The target was a DUF5615 family PIN-like protein from Methanothrix.

Target sequence: MRLLADENVPIKAIELLRKMGYDVLSISESTPQACDRDIMMLAEREGRILLTFDKDFGELAFNSITKPSCGIILFRIPLRSADYIALFIAGIIESGCDWPGNFAVVEPGRIRLRKL

Starting minibinder: QEEPLDLSKVFEGVDEVRIPMIVLKSLRRLREEGKKVTVRNFYRAFIEESRKKLETDDKLDEKIKEEIRREIEEAEKKIKEAEEREAQQ

The two are predicted to dock like this:
Amino acid sequence: MRLLADENVPIKAIELLRKMGYDVLSISESTPQACDRDIMMLAEREGRILLTFDKDFGELAFNSITKPSCGIILFRIPLRSADYIALFIAGIIESGCDWPGNFAVVEPGRIRLRKL
Amino acid sequence: QEEPLDLSKVFEGVDEVRIPMIVLKSLRRLREEGKKVTVRNFYRAFIEESRKKLETDDKLDEKIKEEIRREIEEAEKKIKEAEEREAQQ
């Protein structure tokens, strides 16, 4: 599974996912000034699931001709510690939901999928 | 009608030094075995991964071993409570 982390995903989450064997591209490490459209185009070009905290990706994705076919995961969780966020993200990825082709909204206690 | 696991509760109050890899390995075990992520399935996997940690990690300090044993006991309690809730449905 290949992932793309936008600039708001903590480095601890990226490091944890890589330790678990995932191929994670980080916007913070590669193209920190990329706009949301460029991030989505990169995710689609490389076949990566987009991990984000930015709700604006929903509107952009549903109104765009170019959509990440591997899906988008929007986390709407309390921004407690970086350790908490990293563990929560890793646990969601490990649980193995149907990410491809979906815009997923992840909240405490539930996951909502909307087909792209 | 098995009770689904709420990951936000699993990580609430969890000491990330002691058990976070056990939690993640338990979730991975369920996925690899094709099991639903329910309270019962998760805590059964958690007990297995915790026992494996106690048996295979010779470098664990005794305070950490005791905490893992306590977490096993709490996991057994969570399974029993989930079974009781499910039986009342």
């Amino acid at each position: 599974m290949r992932l793309l982390a936008d600039e708001n995903v903590p480095i601890k989450a990226i490091e944890l996912l890589r330790k678990m064997g995932y191929d994670v591209l980080s916007i913070s490490e590669s193209t920190p000034q990329a706009c949301d459209r460029d991030i989505m185009m990169l995710a689609e070009r490389e076949g990566r699931i987009l991990l984000t905290f930015d709700k604006d990706f929903g509107e952009l994705a549903f109104n765009s001709i170019t959509k990440p076919s591997c899906g988008i995961i929007l986390f709407r969780i309390p921004l407690r510690s970086a350790d908490y966020i990293a563990l929560f993200i890793a646990g969601i990825i490990e649980s193995g939901c149907d990410w491809p082709g979906n815009f997923a909204v992840v909240e405490p206690g539930r996951i909502r999928l909307r087909k792209l | 009608q098995e009770e689904p696991l709420d990951l936000s509760k699993v990580f609430e109050g969890v000491d990330e030094v002691r058990i976070p890899m056990i939690v993640l390995k338990s979730l991975r075990r369920l996925r690899e075995e094709g099991k639903k992520v329910t309270v019962r399935n998760f805590y059964r996997a958690f007990i297995e991964e915790s026992r494996k940690k106690l048996e295979t990690d010779d470098k664990l300090d005794e305070k950490i071993k005791e905490e893992i044993r306590r977490e096993i006991e709490e996991a057994e309690k969570k399974i029993k409570e989930a079974e009781e809730r499910e039986a009342q449905q």

All structures and effects on binding described here are a prediction model's presumably reasonable estimates, and none was measured.

## Candidate 1

E16->M in a binder loop and L27->K in helix 2 were predicted to be strongly deleterious. E16 had no stable partner, whereas L27 had rested on target G91, and the mutant could not be placed reliably. A helical glycine leaves a shallow surface suited to an apolar side chain, so the lysine was the likelier culprit.

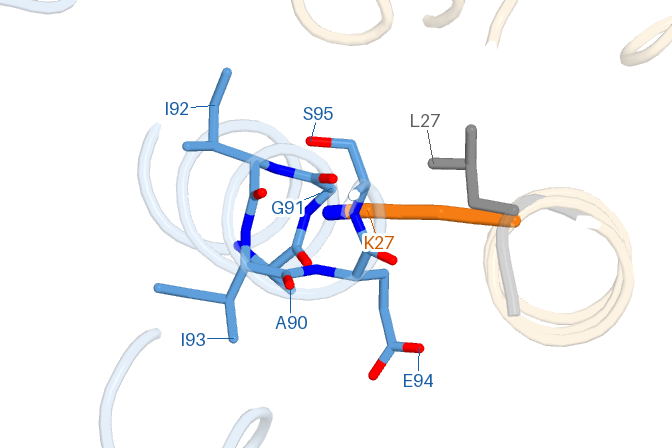
L27->K overlaid on the earlier pose near target G91 and E94, with the old side chain gray, the new one orange and target residues blue. Only one of the repeated predictions is pictured each time, with dashes for its possible hydrogen bonds; the discussion ignores those that don't recur across predictions.

## Candidate 2

With E12->Y in the loop and L24->F in helix 2, the design ranked lower than the template, still the starting sequence. L24 had sat against target L16, M20 and A90; phenylalanine kept these and also reached L87, G91 and E94. However, binder R28 lost its hydrogen bond to the target M20 backbone, perhaps because the ring crowded the helices. Y12 also gave up a glancing contact with target R80.

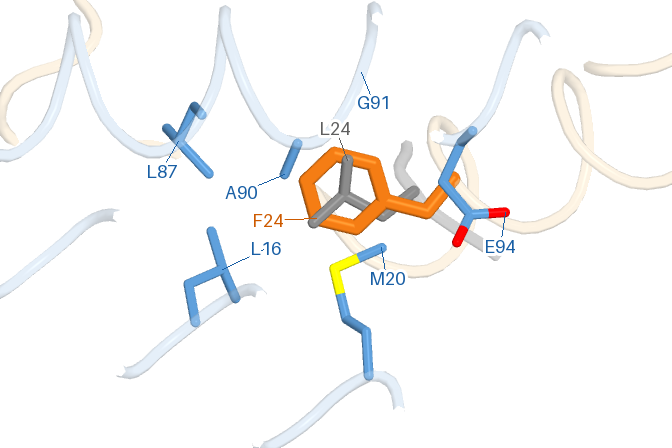
L24->F among target L16, M20, L87 and A90.

## Candidate 3

Predicted binding was much weaker after L7->E in helix 1 and M21->G in helix 2. L7 had covered target G91 and I92, while M21 had only brushed target L16 and K19. No dependable pose emerged. Either a carboxylate on an apolar surface or a helix loosened by glycine could have been responsible.

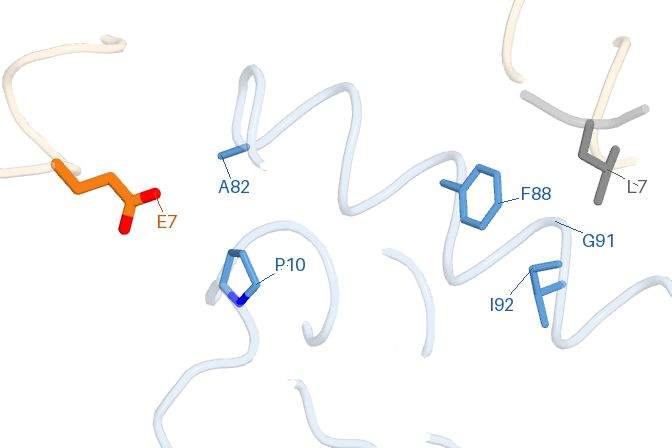
L7->E overlaid on the earlier pose, beside target F88, G91 and I92.

## Candidate 4

The loop mutations G13->A and V37->D were predicted to be deleterious. G13 had made no lasting contact, V37 had leaned on target S95, and the new binding mode was uncertain. Aspartate may have been costly to shield from water, or the loop may have needed glycine's flexibility.

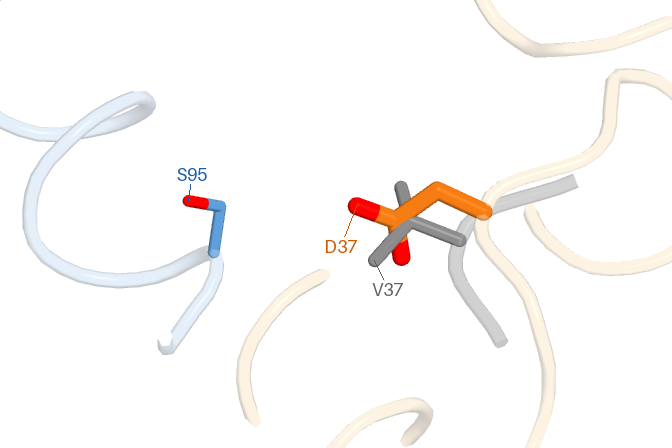
V37->D next to target S95.

## Candidate 5

L7->I in helix 1 and E16->S in the loop improved the modelled interface, and this became the template. Isoleucine retained target G91 and I92 and added F88, while the backbone of binder S8 gained a hydrogen bond to target Y84. Position 16 still had no regular partner, which suggested, without isolating it, a better fit for the beta-branched side chain at 7.

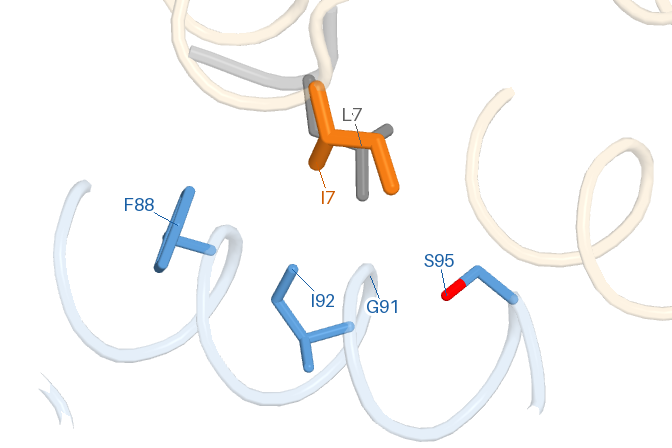
L7->I with target F88, G91, I92 and S95.

## Candidate 6

A design carrying F11->W in helix 1 and L24->I in helix 2 was predicted to bind more weakly. Tryptophan kept target L87 and F88 but lost Y84; isoleucine kept target M20 but traded L16 and A90 for L87. The binder shifted and lost the contacts gained in candidate 5. Both substitutions preserved hydrophobic character, so shape was probably at issue.

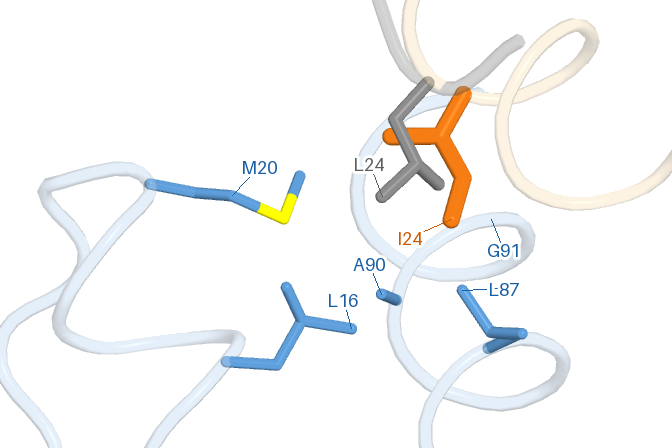
L24->I amid target L16, M20, L87 and A90.

## Candidate 7

I7->V in helix 1 with D15->Q in the loop ranked higher and became the template. The binder moved, and position 7 left target F88, G91 and I92 for S95. Binder S8 gave up target Y84 and F88 and hydrogen-bonded to the backbones of target G109 and R110, while binder D6 lost its bond to G109. Position 15, formerly grazing target D83, bonded through its backbone to target R80. The gain plausibly came from this reseating as a whole.

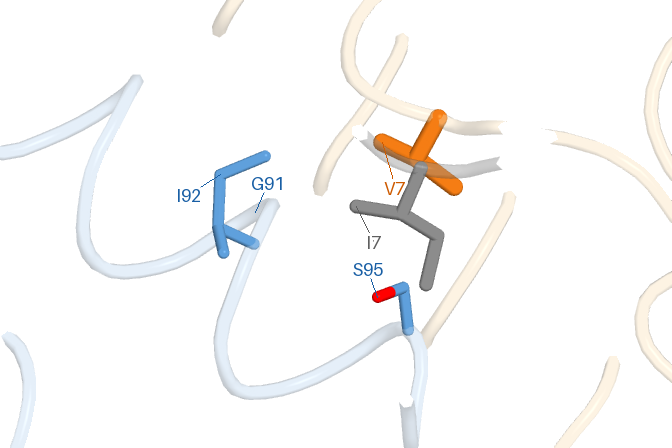
I7->V near target G91, I92 and S95, with the old binder laid onto the new pose.

## Candidate 8

The modelled interface deteriorated with K9->P in helix 1 and P20->M in helix 2. Position 9 still touched target G109, and methionine added target F88 to proline's contacts with Y84 and L87. Yet binder V17 lost target Y84, and binder L24 lost target L16. The longer side chain may have displaced helix 2, or the new proline may have strained helix 1.

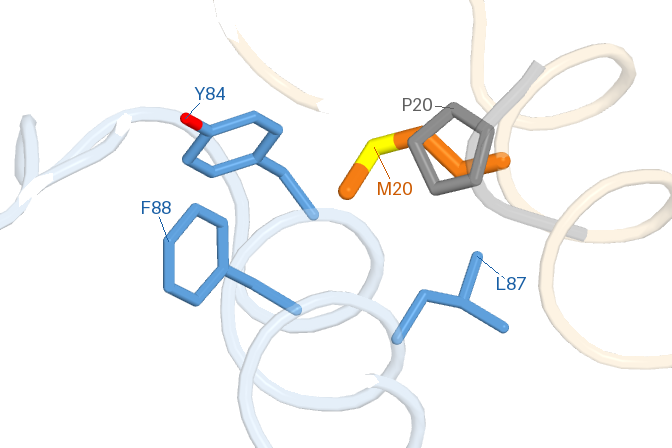
P20->M beside target Y84, L87 and F88.

## Candidate 9

V14->A and V37->I, both in loops, were together predicted to be neutral, and neither was kept. Position 14 bonded to target R80 through its backbone, which alanine could do as well as valine. Isoleucine firmed up a marginal contact with target S95 to no evident benefit.

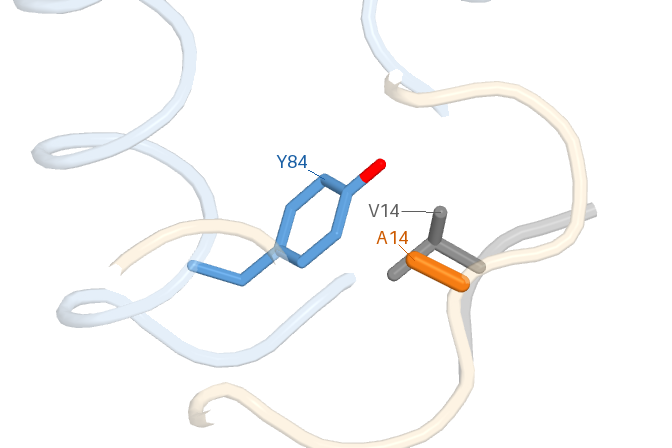
V14->A near target Y84.

## Candidate 10

D6->N, in the loop before helix 1, and L27->Y in helix 2 ranked far lower. Position 6 merely exchanged a faint contact with target I111 for one with G109. Tyrosine added target S95 to leucine's G91 and E94, but binder R28 lost its salt bridge to E94 and binder L24 lost target L16. The ring may have been too bulky for so close an approach between helices.

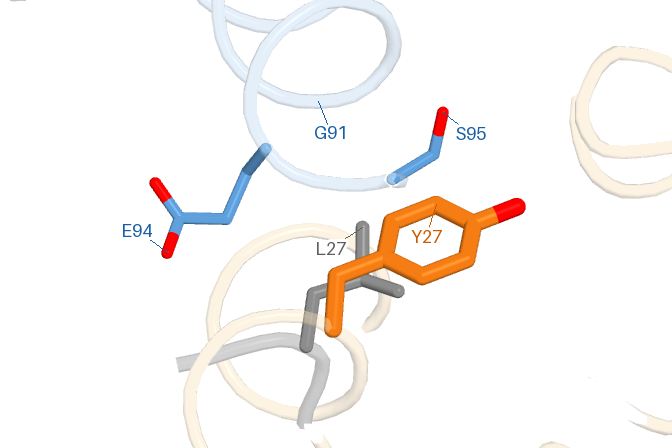
L27->Y against target G91, E94 and S95.

## Candidate 11

Pairing D6->N with M21->A in helix 2 left predicted binding essentially unchanged, and the template stayed. N6 skimmed target I111 as aspartate had, and alanine still reached target L87, so methionine's length seemed dispensable. That N6 was tolerated here pointed to Y27 as the main problem in candidate 10.

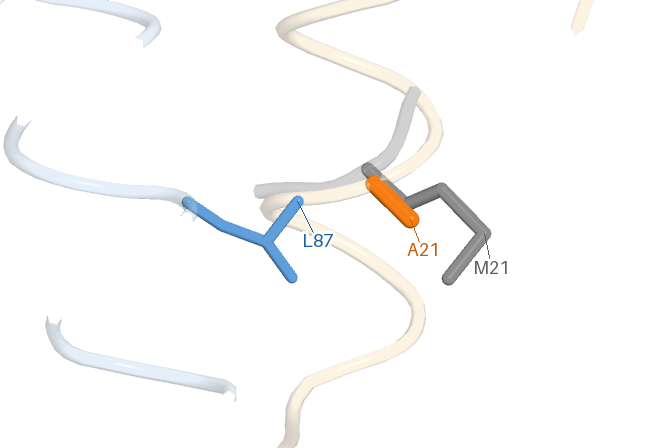
M21->A beside target L87.

## Candidate 12

S8->L in helix 1 and R28->L in helix 2 made predicted binding much weaker. L8 lay against target I92, G109, R110 and I111 but lacked serine's hydrogen bonds to G109 and R110. L28 stayed on target M20 and E94, without arginine's bond to the M20 backbone or its salt bridge to E94. Apolar contact apparently could not replace the polar interactions at one or both sites.

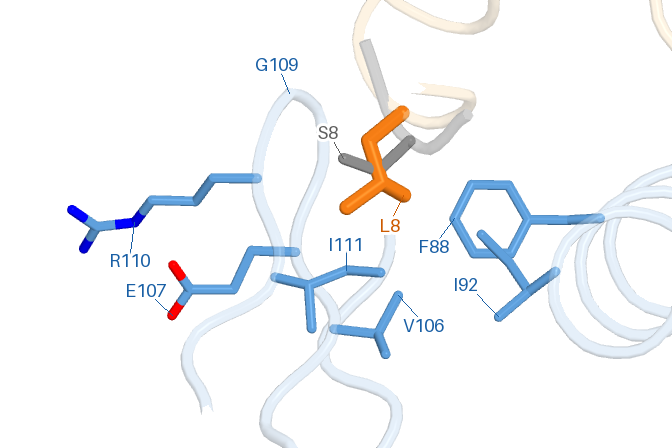
S8->L with target I92, G109, R110 and I111.

## Candidate 13

With V7->W in helix 1 and R31->S in helix 2, the modelled interface deteriorated sharply. V7 had touched target S95, and R31 had made a hydrogen bond to target Y22 and a salt bridge to E94. The mutant found no convincing pose. Serine was presumably too short to replace arginine, besides being uncharged, and tryptophan may not have fitted.

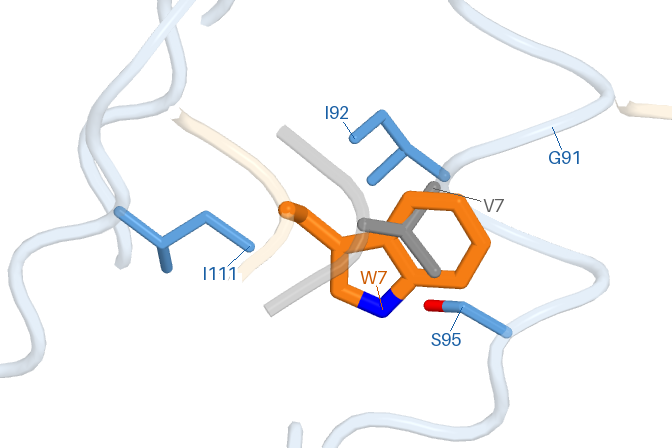
V7->W overlaid on the earlier pose, near target G91, I92, S95 and I111.

## Candidate 14

F11->L in helix 1 with L24->K in helix 2 was predicted to be highly deleterious. F11 had lain against target F88 and P108, and L24 against target L16, M20, A90 and E94; afterwards the binder's placement was uncertain. Burying a charge in that largely apolar patch was a likely cost, and losing the aromatic ring may have added to it.

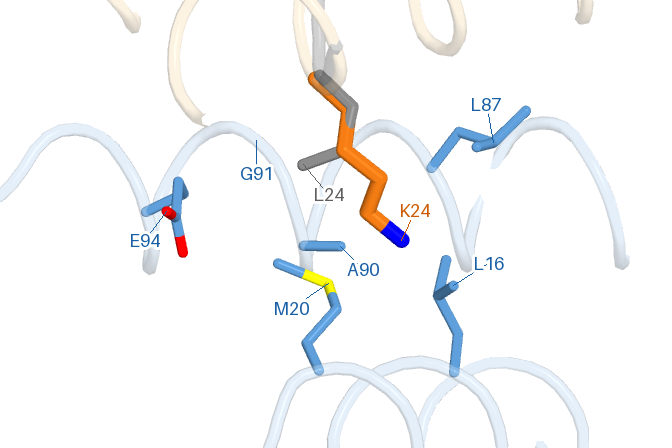
L24->K overlaid on the earlier pose, among target L16, M20, A90 and E94.

## Candidate 15

The combination of E12->P in the loop and R31->H in helix 2 ranked lower. Histidine scarcely reached target E94, losing both the salt bridge and the bond to target Y22. Proline exchanged contact with target G109 for a backbone hydrogen bond to Y84, while binder V14 lost its bond to target R80. Either the shorter, mostly uncharged histidine or the altered loop could explain the decline.

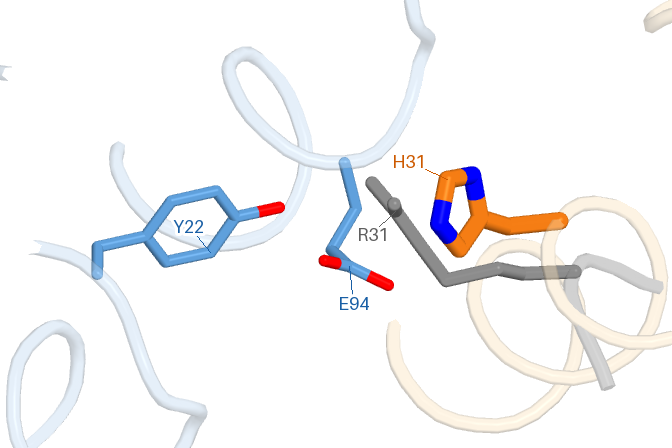
R31->H with target Y22 and E94.

## Candidate 16

F11->Y in helix 1 and V14->I in the loop were predicted to be beneficial, giving a new template. Tyrosine preserved the ring's contacts with target F88 and P108. The backbone at 14 kept its bond to target R80 and added one to Y84, and binder K9 gained a bond to the target G109 backbone. Neither new side chain gained a partner, so the benefit may have come from better positioning of the surrounding chain.

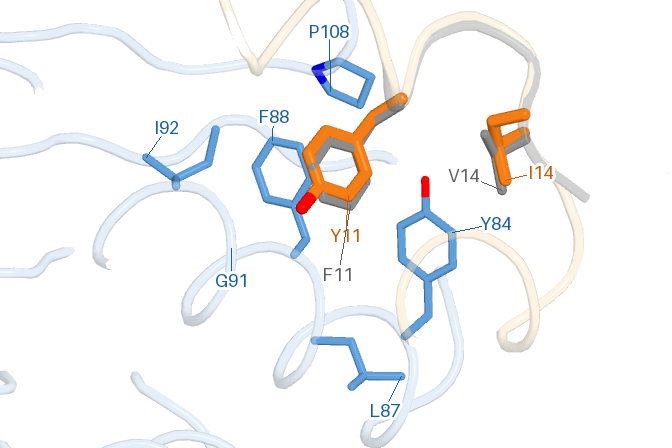
F11->Y and V14->I near target Y84, L87, F88 and P108.

## Candidate 17

After I14->T in the loop and L24->A in helix 2, the design was predicted to bind far more weakly. I14 had bonded to target R80 and Y84, and L24 had spanned target L16, M20, A90 and E94; no reliable pose remained. Alanine probably left that patch underfilled, though threonine may also have disturbed the loop.

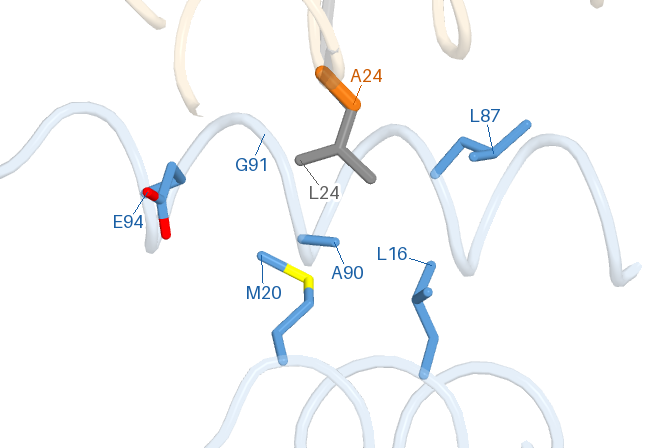
L24->A overlaid on the earlier pose, amid target L16, M20, A90 and E94.

## The overall best design

Candidate 16 ranked highest, far above the start, and carried L7->V, F11->Y, V14->I, D15->Q and E16->S. Its interface was predicted with confidence.

Final sequence: QEEPLDVSKVYEGIQSVRIPMIVLKSLRRLREEGKKVTVRNFYRAFIEESRKKLETDDKLDEKIKEEIRREIEEAEKKIKEAEEREAQQ

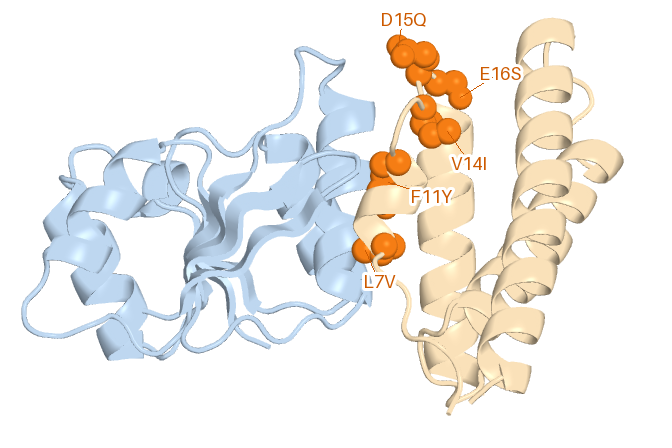
The final complex, with the target pale blue, the binder pale orange and side chains that differ from the start as orange spheres.

## What this target wants

The predictions favored a binder helix 2 with medium-sized apolar side chains beside long basic ones. L24 filled the patch around target L16, M20 and A90, and L27 covered target G91. R28 and R31 both paired with target E94 and hydrogen-bonded to the target's M20 backbone and Y22, respectively. Earlier in that helix, V17, P20 and M21 covered target D83, Y84 and L87, with alanine apparently sufficient at 21.

In helix 1, they favored a compact apolar residue at 7, a serine at 8 bonding to the backbone of target G109 and R110, and tyrosine or phenylalanine at 11 against target F88 and P108. The following loop did best with isoleucine at 14, offering its backbone to target R80 and Y84.

Because mutations came in pairs, these preferences remain inferences. The predictions argued against charge at binder positions 7, 24 and 27, aromatic bulk at those same sites, a smaller or differently branched residue at 24, and loss of the polar side chains at 8, 28 and 31. Larger side chains that reached more of the target repeatedly appeared in lower-ranked designs when established contacts were lost alongside them.